Designing an antibody against a Mesorhizobium TPR region protein

The target is a MalT-like TPR region domain-containing protein from an unclassified Mesorhizobium, and the sequence used here may be just one domain of it. The site is a helix and the loop residues at either end.

Target sequence: MKGSSLFLLRRYSEAVGSYQKAGDQFFIHPFLAAAYAHLGETQKARAEVQEALIRKHDLTIRLISRLPFAHQVDLELFTSGFRKAGFPA

The binder is an antibody Fv, starting from: VH: DVQLQESGPSLVKPSQTLSLTCSVTGDSITSGLWSWIRKFPGNRLEYMGYVSDSGSTYYNPSLKSRISITRDTSKNQYYLDLNSVTTEDTATYYCANMYFNYWGQGTLVTVSA VL: DIVLTQSPATLSVTPGNSVSLSCRASQSKDGVLHWYQQKSHESPRLLIKAADTLMSGIPSRFSGSGSGTDFTLSINSVETEDFGMYFCQQYNLRQQTFGGGTKLEIK

Folding the sequences together gives this model.
Amino acid sequence: MKGSSLFLLRRYSEAVGSYQKAGDQFFIHPFLAAAYAHLGETQKARAEVQEALIRKHDLTIRLISRLPFAHQVDLELFTSGFRKAGFPA
Amino acid sequence: DVQLQESGPSLVKPSQTLSLTCSVTGDSITSGLWSWIRKFPGNRLEYMGYVSDSGSTYYNPSLKSRISITRDTSKNQYYLDLNSVTTEDTATYYCANMYFNYWGQGTLVTVSA
Amino acid sequence: DIVLTQSPATLSVTPGNSVSLSCRASQSKDGVLHWYQQKSHESPRLLIKAADTLMSGIPSRFSGSGSGTDFTLSINSVETEDFGMYFCQQYNLRQQTFGGGTKLEIK
């Protein structure tokens, strides 16, 4: 996914643009939230958390993190973003 | 296009249960959050609660012991029951979906002897 | 928990003039700030999402700003269709609160 490649390169503004082009799919909202959180865009990051929780009420960082990641560093960059954005643990 | 419409009585006596139905077309109530909100005389809005995609509920603590929100997915409807009403419960009641910002037209319910 | 204080309570304005409406939150825990308009005999309408994001179909004379606990809705060159109630909302799935509203009326 192009957005996640940009995210892992810490090019968060470009990652946001790429994620937004992917449309309104459930899984995109956690990634947008993480990217906005790393950018310091607090209101936008929180809004994306709420969009995800509206679509999946019981969503947690633990459930999001069950996606397969190739490396521990990759997982930490995403999970730190999810935490900063305000997802429940 | 998503549409919500409230239905139910316009007059309820004190101590009775206020029961309203929200009929939803254009989307399934098994996706998103489906809310009840009321507007008092004097233009104050109060968020009452929601039913979620999983059927879980949230209730405003100010209404906790008196409120119930349920749904019937086969009819694509969700419901408000507010027990033991008083004249303080007189308000315009709205159903709303906060996912896409859709609101019903609102229905005025008067609580009067 | 969260209290939203809107000021002024009533704002009288001549069409063509610009106004700013204030919303102050008692705290900023995990909440998202939205702005709604409600005209007479209508349902509320979401104007601005997440402090500054203008919703599709809303005129560009509306704008939002602010962060933390202090938020502002601005209307540049008020039109006659803009009169009505304006509410801020702090939104979180477990703490949803509306402000008391500002009535925008013709002077």

Binder residues carry H: for the heavy chain or L: for the light chain and are numbered sequentially along each. Residues without a prefix belong to the target. Every structure and binding outcome described here is computed, not measured.

At the start, the light chain lies along the helix from Q43 to L53, while the heavy chain meets I54, R55 and H57. Each variant is made from the best design so far and compared with it.

The first variant combines H:L33F in CDR-H1 with L:L93I in CDR-L3 and is predicted to be neutral. The phenylalanine leans on H57, whereas the old leucine lay against I54. L:I93 preserves the backbone hydrogen bond to Q50 and the contact with L53. Nearby, L:R94 gains a hydrogen bond to the H57 backbone as H:Y50 loses its hold on H57. Gains and losses may cancel, and the starting design stays.

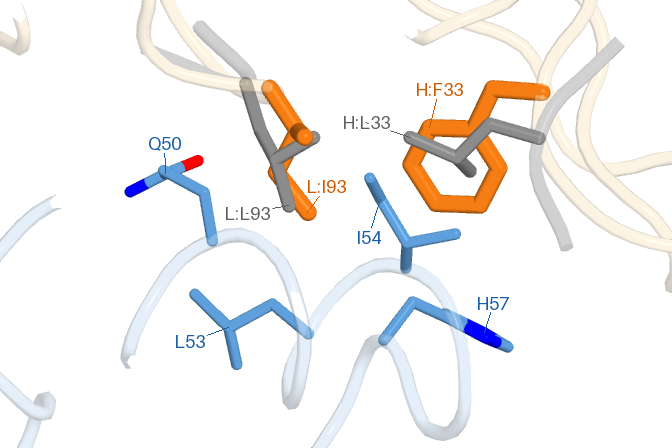
L:L93I and H:L33F near Q50, L53, I54 and H57, with old side chains in gray, new ones in orange and target residues in blue. In every panel, a dashed line is a polar contact in that particular model; a bond that most other predictions lack is treated as absent in the text.

H:Y99D in CDR-H3, together with L:V32Y in CDR-L1, is expected to reduce affinity greatly. The original tyrosine rests against I54 and R55 and hydrogen-bonds to R55, while the valine sits against R46 and A47. The variant cannot be placed reliably on the target, so lost aromatic packing and crowding at the helix are only possible explanations.

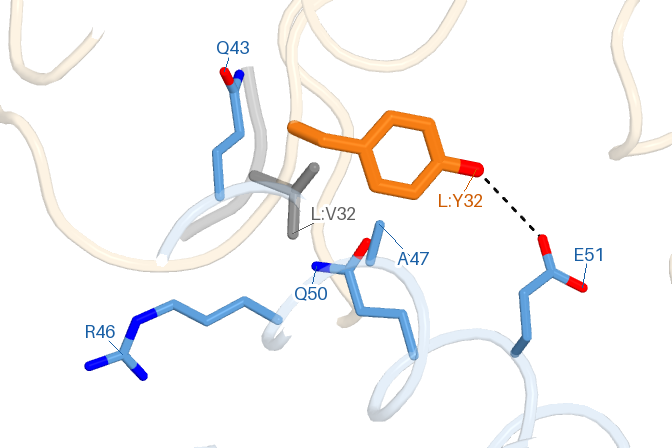
L:V32Y with Q43, R46, A47, Q50 and E51.

With H:Y50S in CDR-H2 and L:A50P in CDR-L2, predicted affinity falls sharply. H:Y50 had packed against and hydrogen-bonded to H57, and L:A50 had touched Q43. No dependable arrangement of the complex emerges. Serine has much less reach and proline constrains the backbone, so either could be responsible.

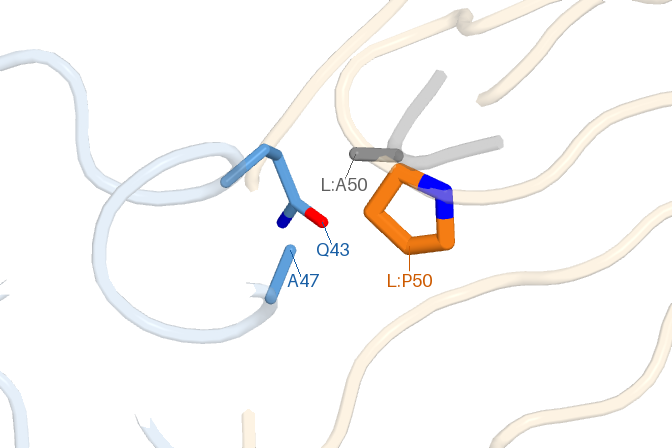
L:A50P beside Q43 and A47.

H:Y99Q alone is predicted to be beneficial. Glutamine gives up the tyrosine's contacts with R55, stays against I54 and forms a hydrogen bond to E51, which loses its salt bridge with framework residue L:K49. An uncharged hydrogen-bond donor plausibly suits a spot flanked by acidic E51 and basic R55. This mutation is carried forward.

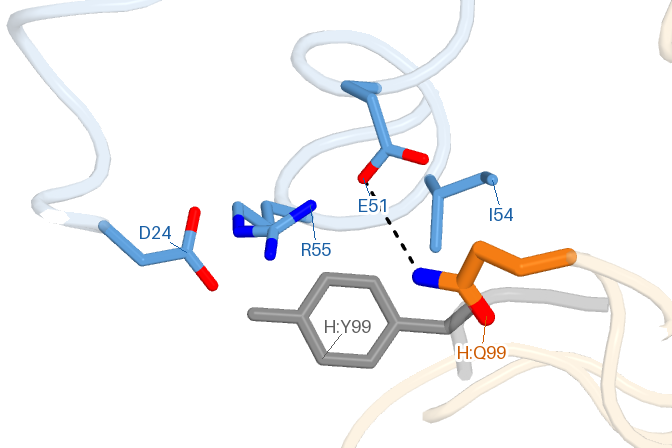
H:Y99Q with D24, E51, I54 and R55.

L:S28V, in CDR-L1, gives a poorer predicted binder. The serine made a backbone hydrogen bond with R46, but valine only grazes that residue, and a new backbone bond from L:K29 does not appear to compensate. A branched, nonpolar side chain may shift this loop unfavorably.

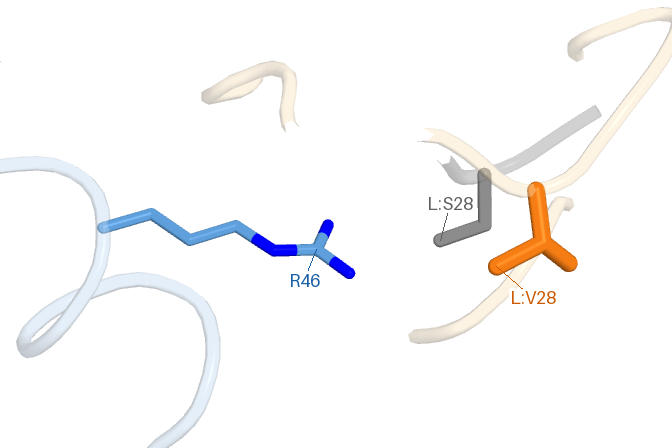
L:S28V next to R46.

The CDR-L3 pair L:Y91L and L:L93W is predicted to bind worse. Leucine at L:91 still touches Q50, as tyrosine did. Tryptophan at L:93 keeps L53 and reaches H57, but loses I54 and the backbone hydrogen bond to Q50. The larger ring may displace the loop, although the two mutations cannot be judged separately.

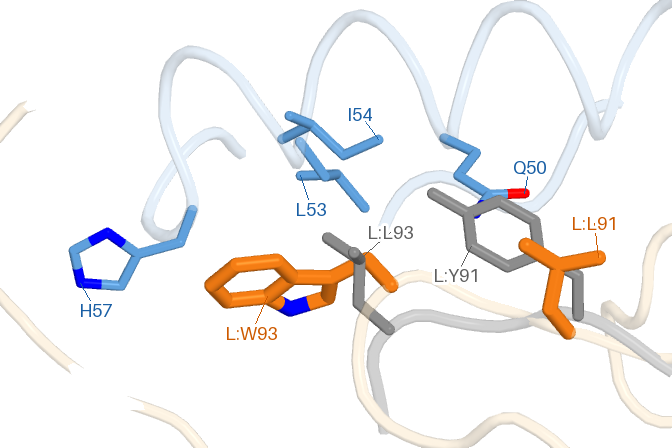
L:L93W and L:Y91L with Q50, L53, I54 and H57.

Combining H:L33N with L:Y91W is expected to enhance affinity. Where tyrosine met only Q50, tryptophan spreads across A47, Q50, E51 and I54. The asparagine merely brushes I54 and H57 in place of leucine's packing against I54, and H:Q99 also lets go of I54. Broader coverage of the helix by the indole ring is a plausible reason for the gain, but the credit belongs to the pair. Both mutations join the best design so far.

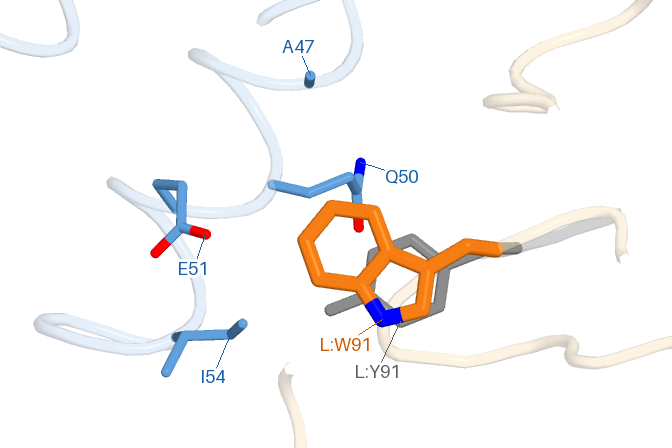
L:Y91W with A47, Q50, E51 and I54.

H:M98I in CDR-H3 plus L:K29R in CDR-L1 is predicted to be strongly deleterious. The methionine had rested against I54, and the lysine had made only glancing contact with R46. Both substitutions look conservative, yet the model finds no trustworthy binding position, and the contacts do not reveal why.

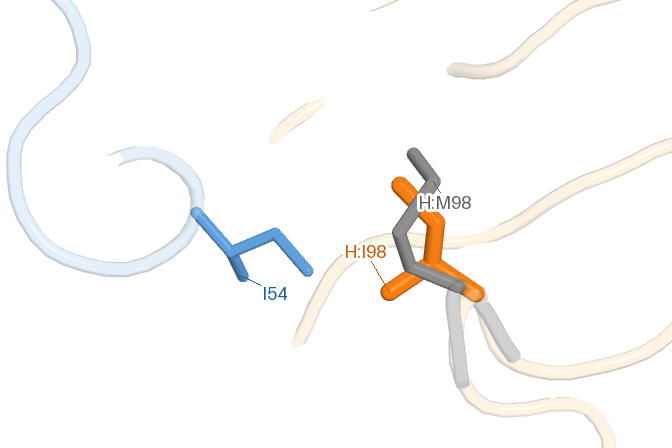
H:M98I near I54, with the variant laid onto the earlier design's pose.

Pairing L:K29R with L:G31K, also in CDR-L1, yields a much poorer predicted binder. Beforehand, L:K29 skims R46 and the L:G31 backbone hydrogen-bonds to Q43 and R46. Afterward, the antibody's placement is uncertain. Extra positive charge near R46 may be unfavorable, and L:K29R is suspect because the previous variant shares it.

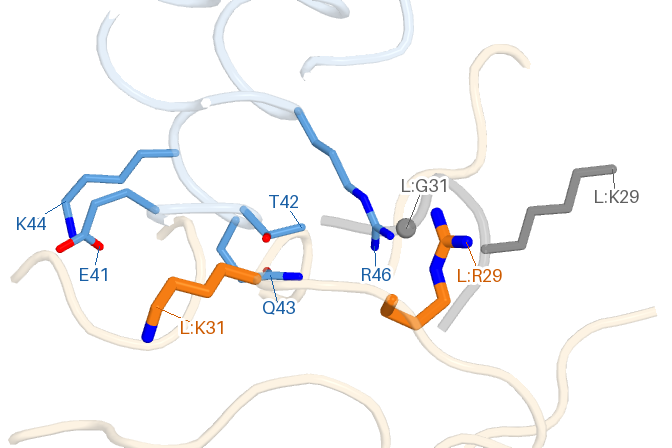
L:G31K and L:K29R with E41, T42, Q43, K44 and R46, with the variant laid onto the earlier design's pose.

Predicted affinity falls steeply with H:Y50D and L:A51V, the latter in CDR-L2. H:Y50 by now only brushes H57, and aspartate makes no consistent contact with the target. Valine still touches Q43 as alanine did, but framework residue L:F71 no longer does. L:D52 also moves away from the like-charged E41, which should help. The bulkier valine may disturb the fit around Q43, though the size of the drop is not well explained.

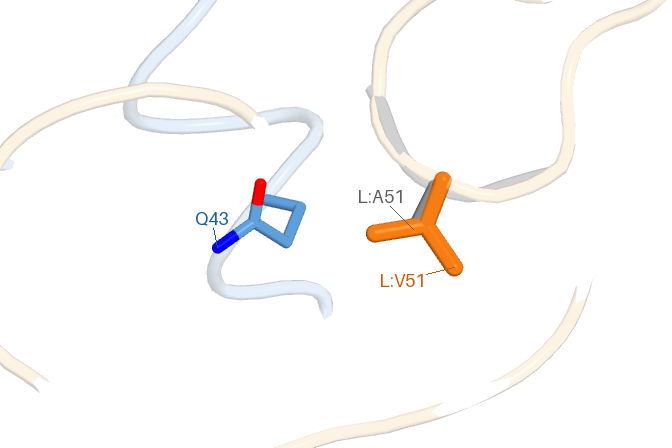
L:A51V beside Q43.

The single CDR-L3 mutation L:N92E is predicted to bind far worse. Asparagine lay against Q50, whereas glutamate hardly reaches it. H:Q99 regains I54 but loses its hydrogen bond to E51, and L:W91 loses E51 too. Added negative charge near this acidic part of the helix may unsettle the neighboring contacts.

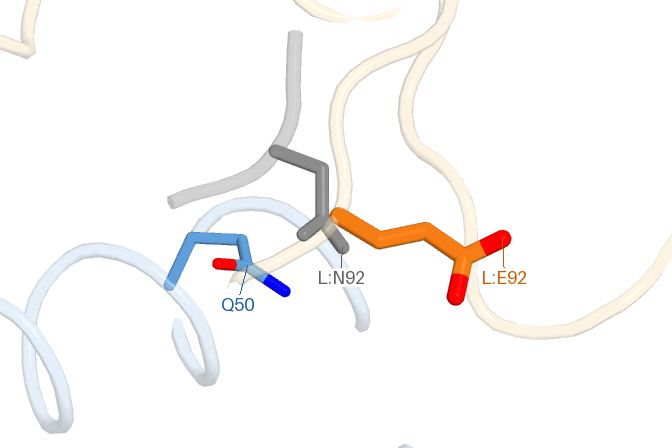
L:N92E next to Q50.

On its own, L:G31K is expected to reduce affinity. The backbone hydrogen bonds to Q43 and R46 survive, so the contacts offer no direct explanation. Lysine may be repelled by R46, or the loop may need glycine's flexibility. The drop is smaller than when L:K29R accompanied it, suggesting that the arginine added a cost of its own.

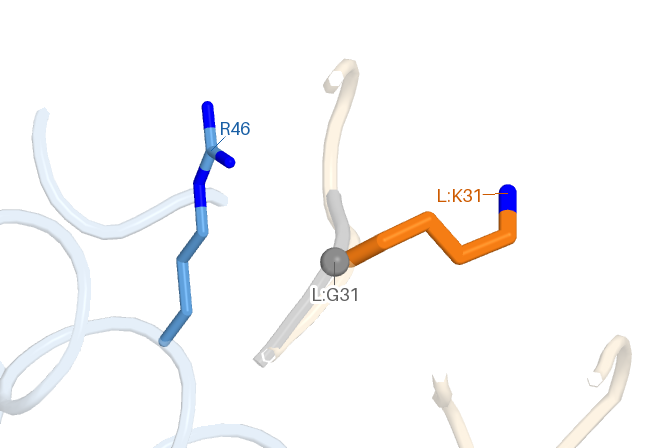
L:G31K next to R46.

H:D53Q in CDR-H2, combined with L:A51V, is predicted to be deleterious. The aspartate had no lasting target contact, and glutamine only skims R55. Valine again keeps Q43 while L:F71 loses it and L:D52 leaves E41. The repeated pattern points to L:A51V as the cause of that rearrangement, although it is never tested alone.

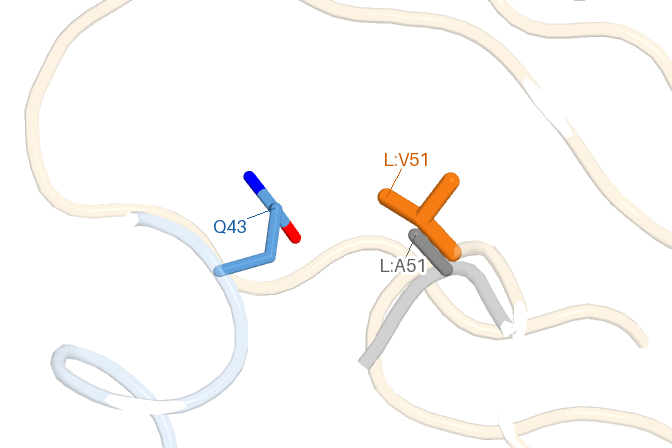
L:A51V with Q43.

The variant carrying L:S28R and the framework mutation L:K49V is a far poorer predicted binder. In the best design so far, L:S28 hydrogen-bonds to R46 through both backbone and side chain, and L:K49 lightly touches E51. The new complex is too uncertain to read, but an arginine facing R46 would replace a polar partner with a like charge.

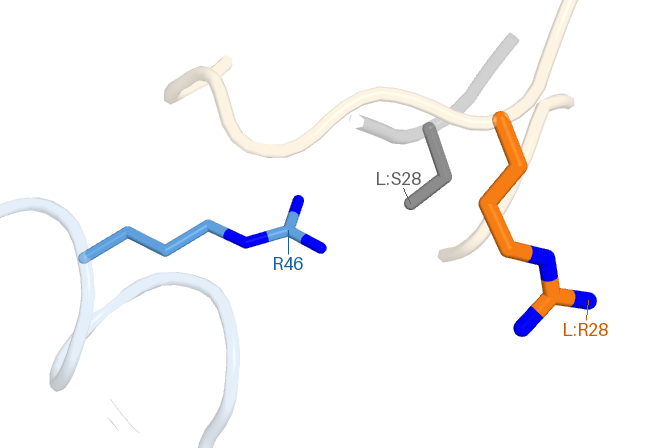
L:S28R near R46.

L:S28P with L:A50D is also expected to reduce affinity severely. These mutations remove the serine that bonds to R46 and the alanine tucked against Q43 and K44, and no reliable docked structure results. Proline could distort CDR-L1, and aspartate may fit poorly in a close-packed spot despite the nearby lysine.

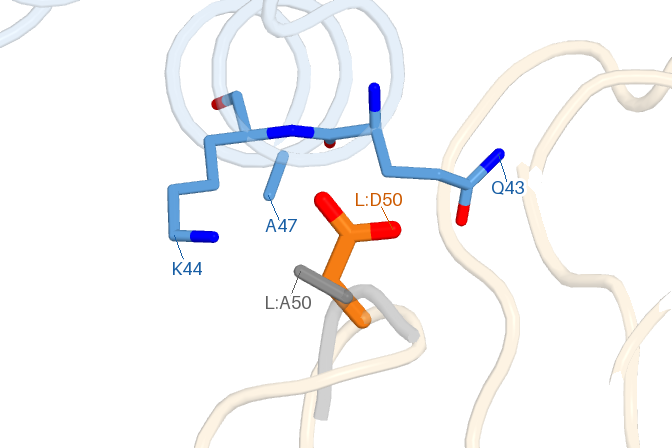
L:A50D with Q43, K44 and A47, with the variant laid onto the earlier design's pose.

For L:T53K in CDR-L2 together with L:L93M, predicted affinity falls a long way. The threonine's faint contact with K44 disappears. Methionine keeps leucine's backbone bond to Q50 and its contacts with L53 and H57, but loses I54. L:W91 also loses E51. The L:K49 salt bridge to E51 returns and L:D52 leaves E41, yet these changes apparently cannot offset the thinner packing or possible repulsion from K44.

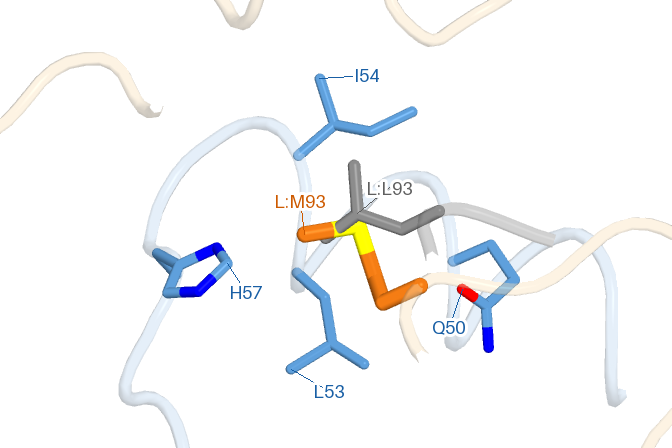
L:L93M with Q50, L53, I54 and H57.

H:D53Y combined with L:D30N in CDR-L1 is predicted to bind better. Unlike the aspartate it replaces, tyrosine engages the target, lying against R55 and H57 and hydrogen-bonding to the H57 backbone. H:S52 also comes into contact with H57. At L:30, asparagine grazes R46 just as aspartate did. The visible gains surround the tyrosine, whose ring and hydroxyl offer both packing and polar bonding, but removing negative charge could also matter. Both mutations are kept.

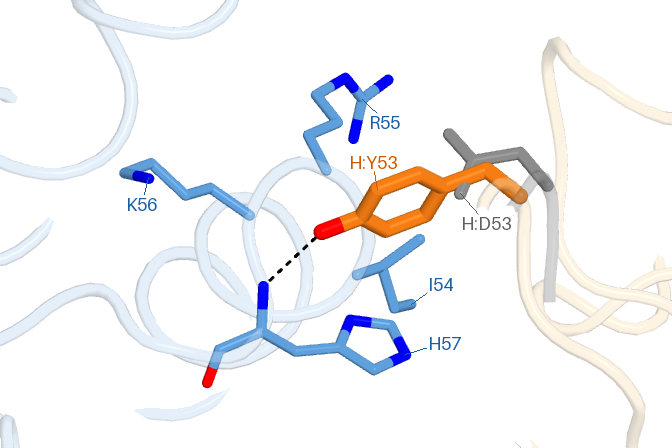
H:D53Y with I54, R55, K56 and H57.

H:Q99R with L:G31K is predicted to be strongly deleterious. Arginine turns the hydrogen bond to E51 into a salt bridge and touches I54, but also sits close to the positive R55. L:K31 retains the backbone bonds to Q43 and R46, and L:S28 gains a hydrogen bond to R46, while L:W91 loses A47 and E51. Repulsion and disturbed tryptophan packing may outweigh the salt bridge, and L:G31K was already unfavorable alone.

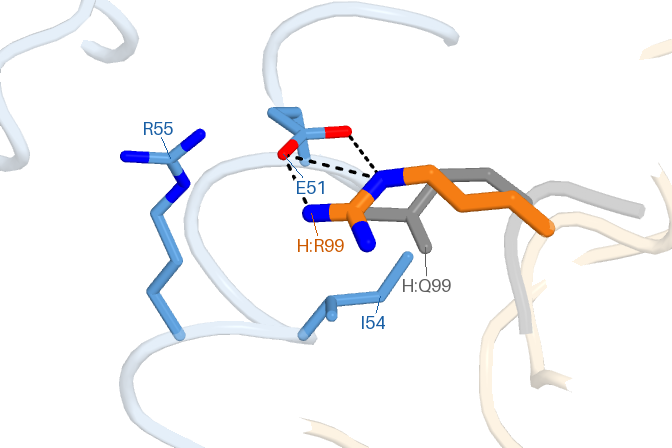
H:Q99R with E51, I54 and R55.

The best design overall carries H:L33N, H:D53Y, H:Q99 in place of the starting tyrosine, L:D30N and L:Y91W. It is predicted to bind far better than the starting design, with moderate confidence in the modelled interface.

Final sequence: VH: DVQLQESGPSLVKPSQTLSLTCSVTGDSITSGNWSWIRKFPGNRLEYMGYVSYSGSTYYNPSLKSRISITRDTSKNQYYLDLNSVTTEDTATYYCANMQFNYWGQGTLVTVSA VL: DIVLTQSPATLSVTPGNSVSLSCRASQSKNGVLHWYQQKSHESPRLLIKAADTLMSGIPSRFSGSGSGTDFTLSINSVETEDFGMYFCQQWNLRQQTFGGGTKLEIK

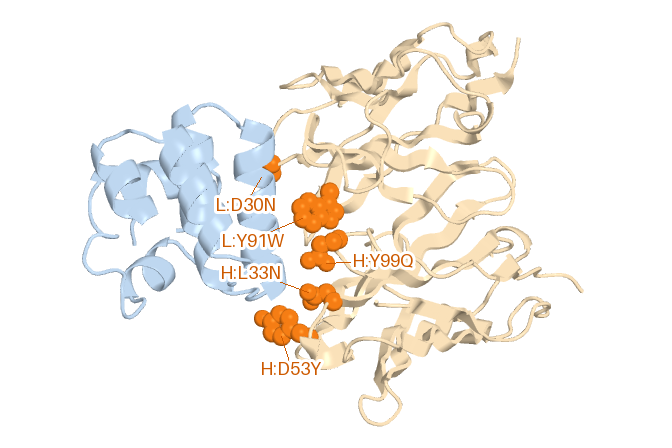
The whole final complex, with the target in pale blue, the binder in pale orange and side chains that differ from the start as orange spheres.

Around Q43, K44 and R46, the predictions favor small side chains and an undisturbed backbone: serine at L:28, glycine at L:31 and alanines at L:50 and L:51. L:V32 and L:F71 add packing, L:L33 bonds to Q43 through its backbone, and L:D52 forms a salt bridge with K44 despite lying near E41.

Along the middle of the helix, they favor tryptophan at L:91, uncharged asparagine at L:92 and glutamine at H:99 to hydrogen-bond with E51. Leucine at L:93 covers L53, I54 and H57 while its backbone bonds to Q50, and isoleucine appears tolerable there. At the far end, H:M98 and H:N33 meet I54, and tyrosines at H:50 and H:53 hold H57, with H:Y53 also covering R55.

The predictions argue against extra bulk or proline near Q43 and R46, added positive charge near K44, R46 or R55, glutamate at L:92, and changes that pull L:W91 or L:93 off the helix. Many of these preferences come from paired mutations and remain tentative, but overall they favor broad packing and neutral hydrogen bonds over added charges.